# Substitutions in a minibinder against the loader and inhibitor of replicative helicase

The target was the loader and inhibitor of replicative helicase.

Target sequence: MNKKEMSQILMQIYALYPNSFPIQPETLPMMVEAWHRVLGKQDYEATLKQLDRYAAENKFPPAPADLYIKRHAAYESNILEQIKQWEREAVGKQC

Starting binder sequence: SRERAMRLAKRIVEERFPGEISDDDIEDYMQMAVAFLRAGGLPDYTDEQFERMFLAVIRALRS

A model of the two together, with the target as the first chain:
Amino acid sequence: MNKKEMSQILMQIYALYPNSFPIQPETLPMMVEAWHRVLGKQDYEATLKQLDRYAAENKFPPAPADLYIKRHAAYESNILEQIKQWEREAVGKQC
Amino acid sequence: SRERAMRLAKRIVEERFPGEISDDDIEDYMQMAVAFLRAGGLPDYTDEQFERMFLAVIRALRS
């Protein structure tokens, strides 16, 4: 996900936990950058679904680790992303 | 109101980021800044509070 999508995730956490997950203008850029370093390789929609699952069961705001998707499918997803990259390069060379 | 927020956002961009930010992006940044302010309990934010949050959103998204 990009930083705009990461900011949207953070805004949703803030809306769900306004008293326990404060966001200030002075810290927002660093918070976006820090969370993006941890979650930036994850799909936005998948991360949003994980937030929904977490918030349904937890009274306290998540840390980045609570939204990290720990799956064996992550290994397979990396292989699929590499295959997609090779396909994009092949198409670009033919054009 | 939204019209006030958009007027403030355009003025800030004209002063600090002339020609650097598209109208669509200005609207996106404005909406995000207002959303953060409202979630933080400031639905009646001042011009200064808006500017601080709006600049923070720009810094977060353009860096």

All structures and binding changes were predicted computationally, and none was confirmed by measurement.

## Helix 3 and the middle of helix 2

Adding A60M to the starting binder was predicted to make binding much weaker. Binder A60, in helix 3, had rested against target P29 and V32, whereas the methionine variant could not be placed reliably. The longer side chain may have been too large for this site.

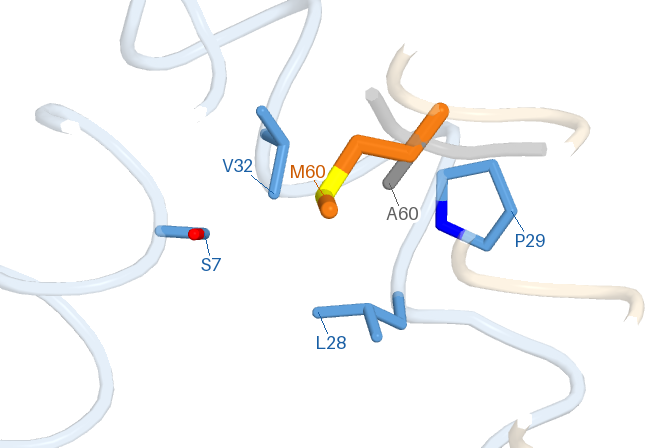
A60M beside target S7, L28, P29 and V32, with the old side chain gray, the new one orange and target residues blue. Dashes in these pictures mark polar contacts in a single prediction; only those that persist from model to model count as bonds in the text.

A35G gave a large predicted improvement on the starting binder and became the best design so far. Binder A35, in helix 2, had lain against target M11. Glycine hardly reached that residue, while binder M32 gained contact with target Q8. Removing the methyl group may have let the helix settle closer, outweighing the usual cost of glycine to helix stability.

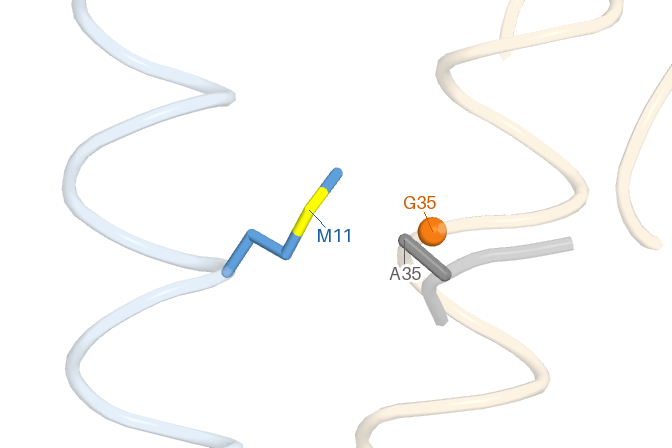
A35G beside target M11.

R52H/M53Y/A60M rendered the modelled binder much less potent at binding than the A35G design. Binder H52 kept the contact with target P25 and hydrogen-bonded to target E26, while binder Y53 stayed against P25 and added a hydrogen bond to the target backbone at I23. Binder M60 reached target S7 and L28 as well as P29 and V32. However, binder M32 lost target Q8, and binder A56 lost target L28. Methionine may have pushed the binder outward, consistent with A60M alone, although the other substitutions could have contributed.

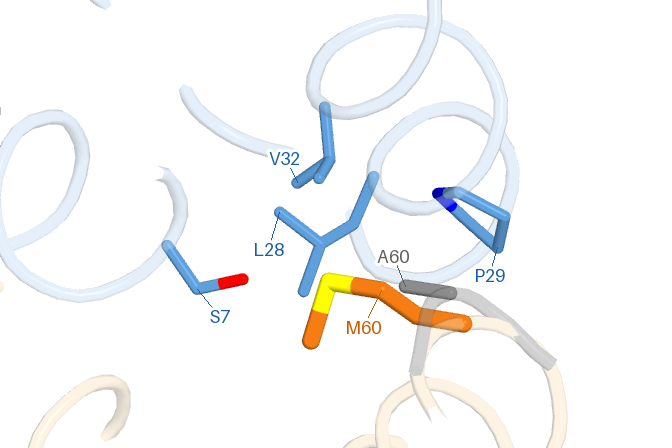
A60M with target S7, L28, P29 and V32.

## The patch around target Y14 and A15

The A39I variant's predicted affinity was about the same as that of the best design so far, and alanine was retained. Binder A39, in helix 2, had touched target Y14 and A15. Isoleucine also reached target M11, but binder F36 lost contact with target S7, so the gain and loss may have cancelled.

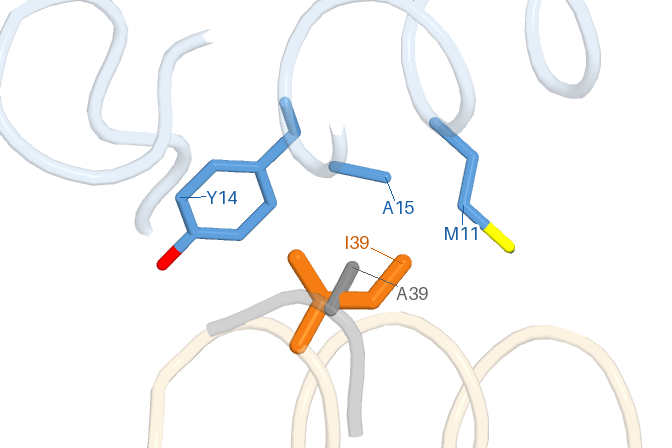
A39I beside target M11, Y14 and A15.

Introducing G35A/G40A/A56S was expected to weaken binding greatly. Binder G35 and G40 had only grazed target M11 and Y14, respectively, and binder A56 had met target P25 and L28. The variant yielded no dependable complex. It undid the favorable A35G substitution and put a hydroxyl at a nonpolar contact, but the individual effects were not separated.

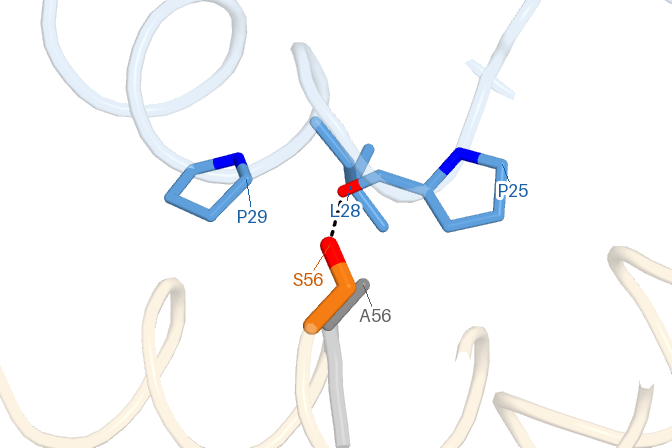
A56S beside target P25, L28 and P29.

M32L/A39V/R59K was a computed improvement on the best design so far and was carried forward with A35G. Binder M32 had contacted target K4, S7 and Q8, of which leucine kept only S7. Binder V39 still met target Y14 and A15, binder K59 still met target P29, and binder D28 gained packing against target K4. These contacts did not clearly explain the gain, and no single substitution could be credited.

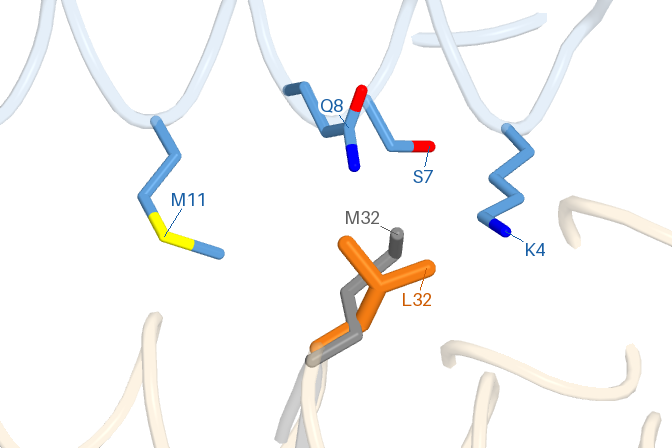
M32L beside target K4, S7, Q8 and M11.

V39Y was predicted to leave the binder far less able to bind than this new best design. Tyrosine kept valine's contacts with target Y14 and A15, and both it and binder L32 gained contact with target M11. The added contacts did not account for the decline; the ring may have been too bulky for a site that accepted smaller aliphatic groups.

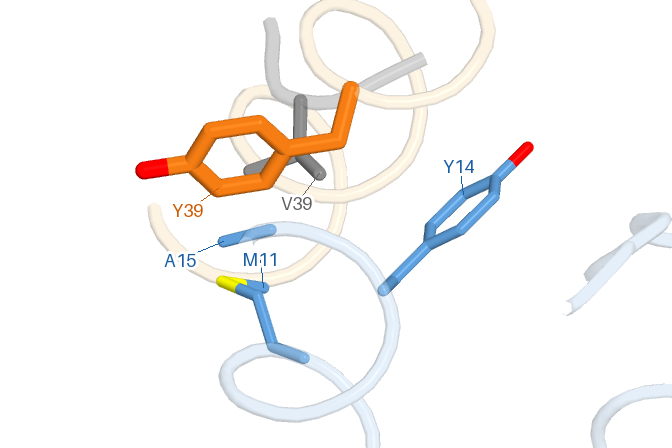
V39Y beside target M11, Y14 and A15.

## The helix 2 face along target S7 to A15

For F36W/V39A/L61S, modelled affinity was much lower than for the best design so far. Binder F36 had sat among target S7, M11, I23 and L28; tryptophan lost S7 and added target L10, Y14 and F21. Binder A39 lost target A15 but kept target Y14, adding a backbone hydrogen bond to it. Binder L61 had lain against target K3 and K4, whereas serine touched K4, formed a backbone-to-backbone hydrogen bond with it and hydrogen-bonded to target S7.

Elsewhere, target K4 gained a salt bridge with binder D25 and contact with binder Y29, but lost packing with binder D28. Binder L32 gained target Q8, while binder A56 lost target L28 and P29. The larger ring may have shifted the helices, but its effect was not isolated.

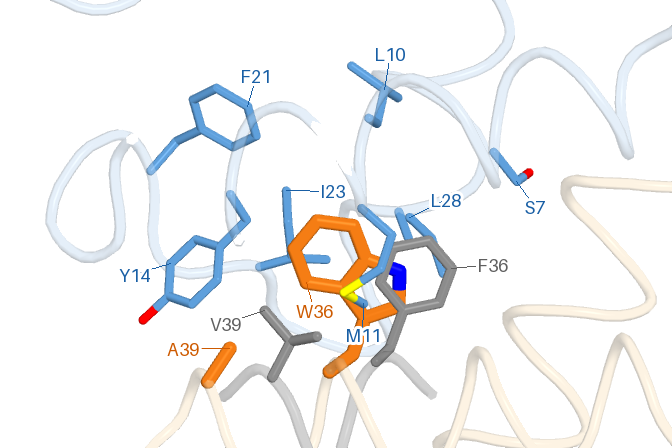
F36W and V39A among target S7, L10, M11, Y14, F21, I23 and L28.

Adding L32Y/G40M/M53S was predicted to loosen binding substantially. Binder L32 had contacted target S7, binder G40 had skimmed target Y14, and binder M53 had met target P25. No trustworthy arrangement emerged for the variant, so crowding along helix 2 and lost nonpolar contact in helix 3 remained only possible explanations.

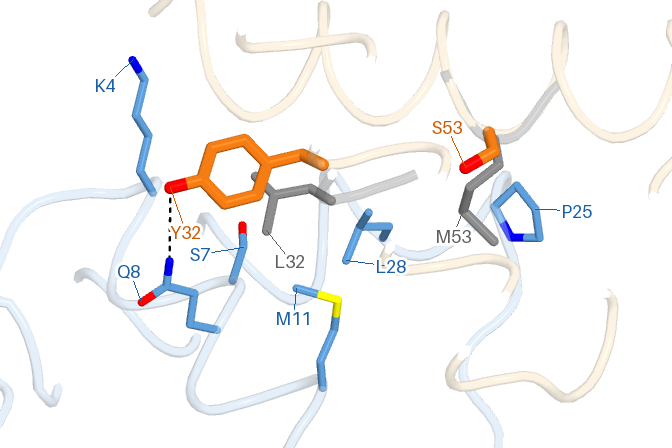
L32Y and M53S with target K4, S7, Q8, M11, P25 and L28.

V39N was a predicted regression from the best design so far, though a smaller one than V39Y. Asparagine retained target Y14 and A15 and hydrogen-bonded to the backbone of target M11, a residue that binder L32 now also touched. The hydrogen bond may not have repaid the cost of stripping water from an amide at this largely nonpolar patch.

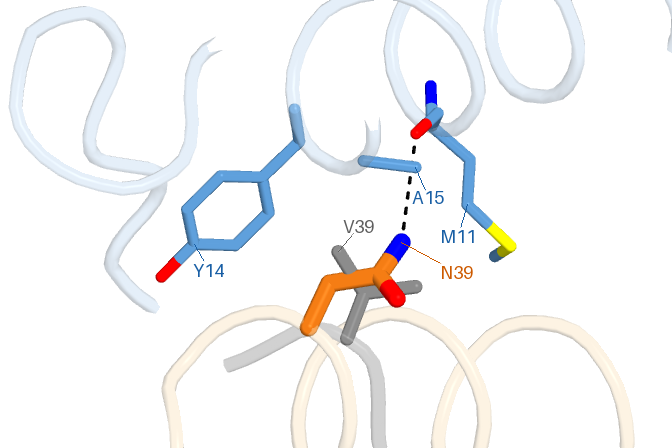
V39N beside target M11, Y14 and A15.

L32M/G35A/V39A made the binder much less potent in predicted binding. These reversions restored the starting sequence apart from R59K. Binder M32 kept target S7, binder A35 again lay against target M11, and binder A39 kept target Y14 and A15, while binder A56 lost target P29. The result agreed with the earlier preference for G35, without showing each reversion's share.

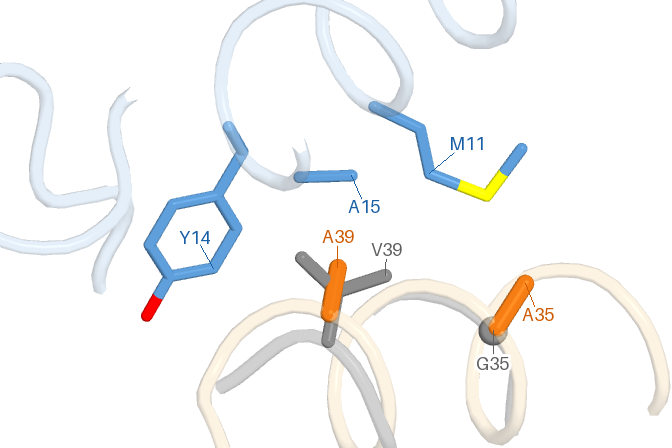
V39A and G35A beside target M11, Y14 and A15.

## The nonpolar center and the edge at target K3 and K4

The computed affinity of D28A/F36Y/A60E was far below that of the best design so far. Binder D28 had formed a salt bridge with target K4, binder F36 had occupied the site around target M11, I23 and L28, and binder A60 had faced target P29 and V32. The variant's placement was uncertain. Removing a charge pair and adding polar groups at nonpolar sites were both plausible costs.

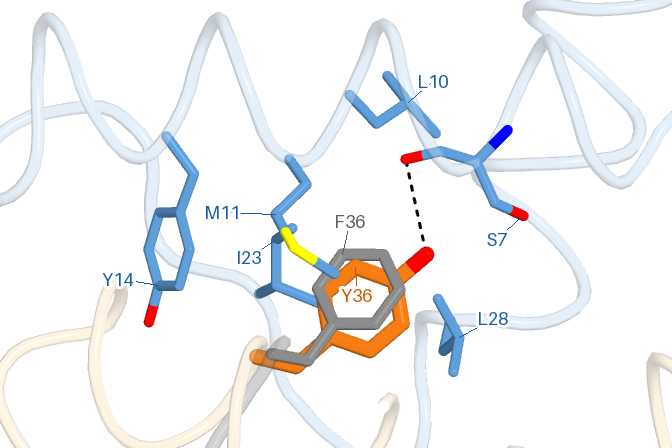
F36Y among target S7, L10, M11, Y14, I23 and L28.

Introducing L32Y/A56F/S63Q was expected to make binding much weaker. Binder L32 had touched target S7, binder A56 had fitted against target P25, L28 and P29, and binder loop residue S63 had made a backbone hydrogen bond to target K3. The new contacts could not be assigned reliably, although either aromatic ring might have crowded the interface.

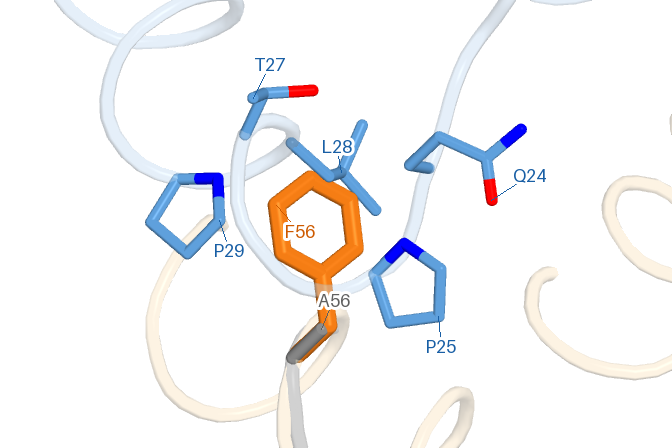
A56F, laid onto the earlier design's pose, beside target Q24, P25, T27, L28 and P29.

D28G/L32K/V39Y was a large modelled regression from the best design so far. Glycine at binder position 28 gave up the salt bridge with target K4 and made no lasting contact. Binder K32 hydrogen-bonded to target S7 and Q8 and touched M11, while binder Y39 met target M11, Y14 and A15. Binder S63 lost its hydrogen bond to target K3. V39Y had been unfavorable alone, so the cost of losing the salt bridge remained unclear.

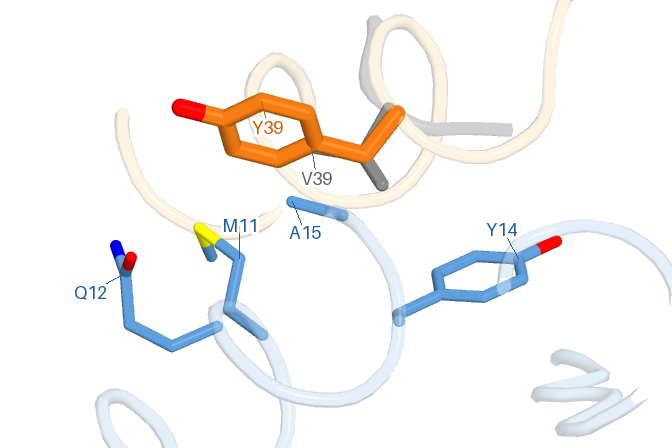
V39Y with target M11, Q12, Y14 and A15.

D28S/F36W/R52G was predicted to render the binder far less effective at binding. It removed the salt bridges from binder D28 to target K4 and from binder R52 to target E26, and enlarged the ring facing target M11, I23 and L28. No convincing bound structure was obtained to distinguish these effects.

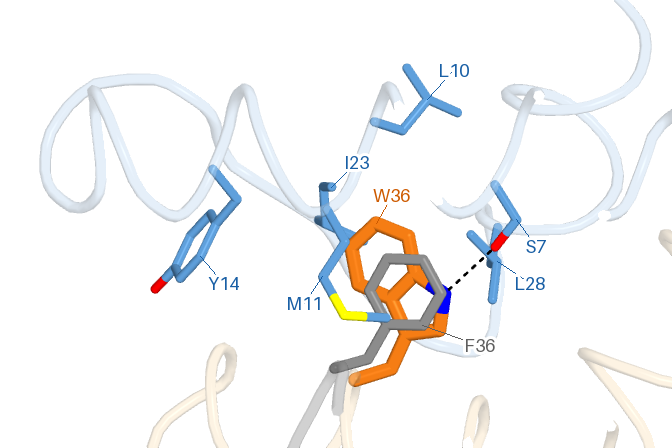
F36W among target S7, L10, M11, Y14, I23 and L28.

The L61D variant's predicted affinity was higher than that of the best design so far, and the substitution was kept. Binder L61, in helix 3, had contacted target K3 and K4; aspartate touched only K4. That lysine gained a salt bridge with binder D25 and contacts with binder Y29 and L32, while binder A56 lost target L28 and P29. A negative charge may have suited this basic edge, although D61 itself formed no modelled salt bridge.

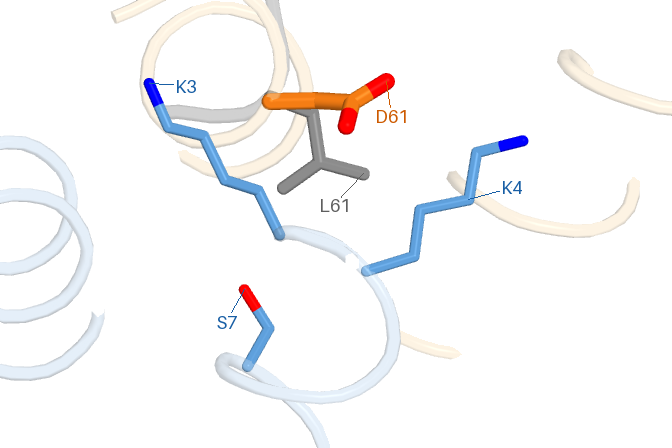
L61D beside target K3, K4 and S7.

## The whole interface

The best design overall carried M32L/A35G/A39V/R59K/L61D. It was predicted to bind far better than the starting binder, and its interface was modelled with confidence.

Final binder sequence: SRERAMRLAKRIVEERFPGEISDDDIEDYMQLAVGFLRVGGLPDYTDEQFERMFLAVIKADRS

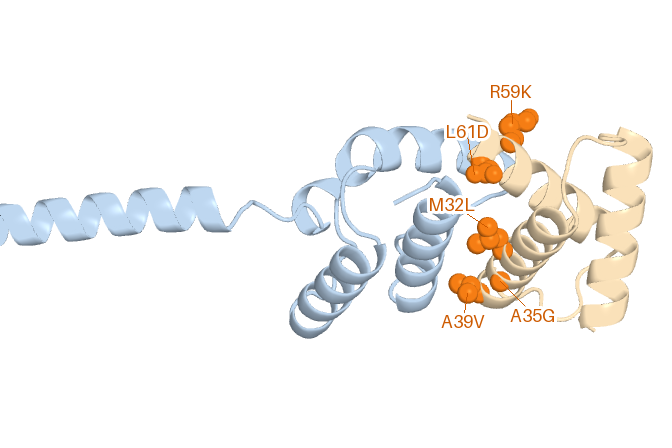
The final complex, with the target pale blue, the binder pale orange and side chains that differ from the start as orange spheres.

The predictions favored a nonpolar center, with binder F36 against target M11, I23 and L28 and binder L32 alongside. Binder position 35, opposite target M11, did much better as glycine than as alanine. Binder position 39 suited a modest aliphatic side chain against target Y14 and A15, with valine preferred over tyrosine or asparagine. In helix 3, the favored design kept binder M53 and A56 against target P25, and the small binder A60 against target P29 and V32.

At the edges, the predictions favored complementary charge: binder D25, D28 and D61 around target K4, and binder R52 opposite target E26. The clearest substitutions to avoid were A60M, V39Y, V39N and a return to A35. Replacing binder D28, F36, G40, R52, M53 or A56, or placing tyrosine at binder position 32, was also disfavored, but only in combinations that left the individual effects unresolved.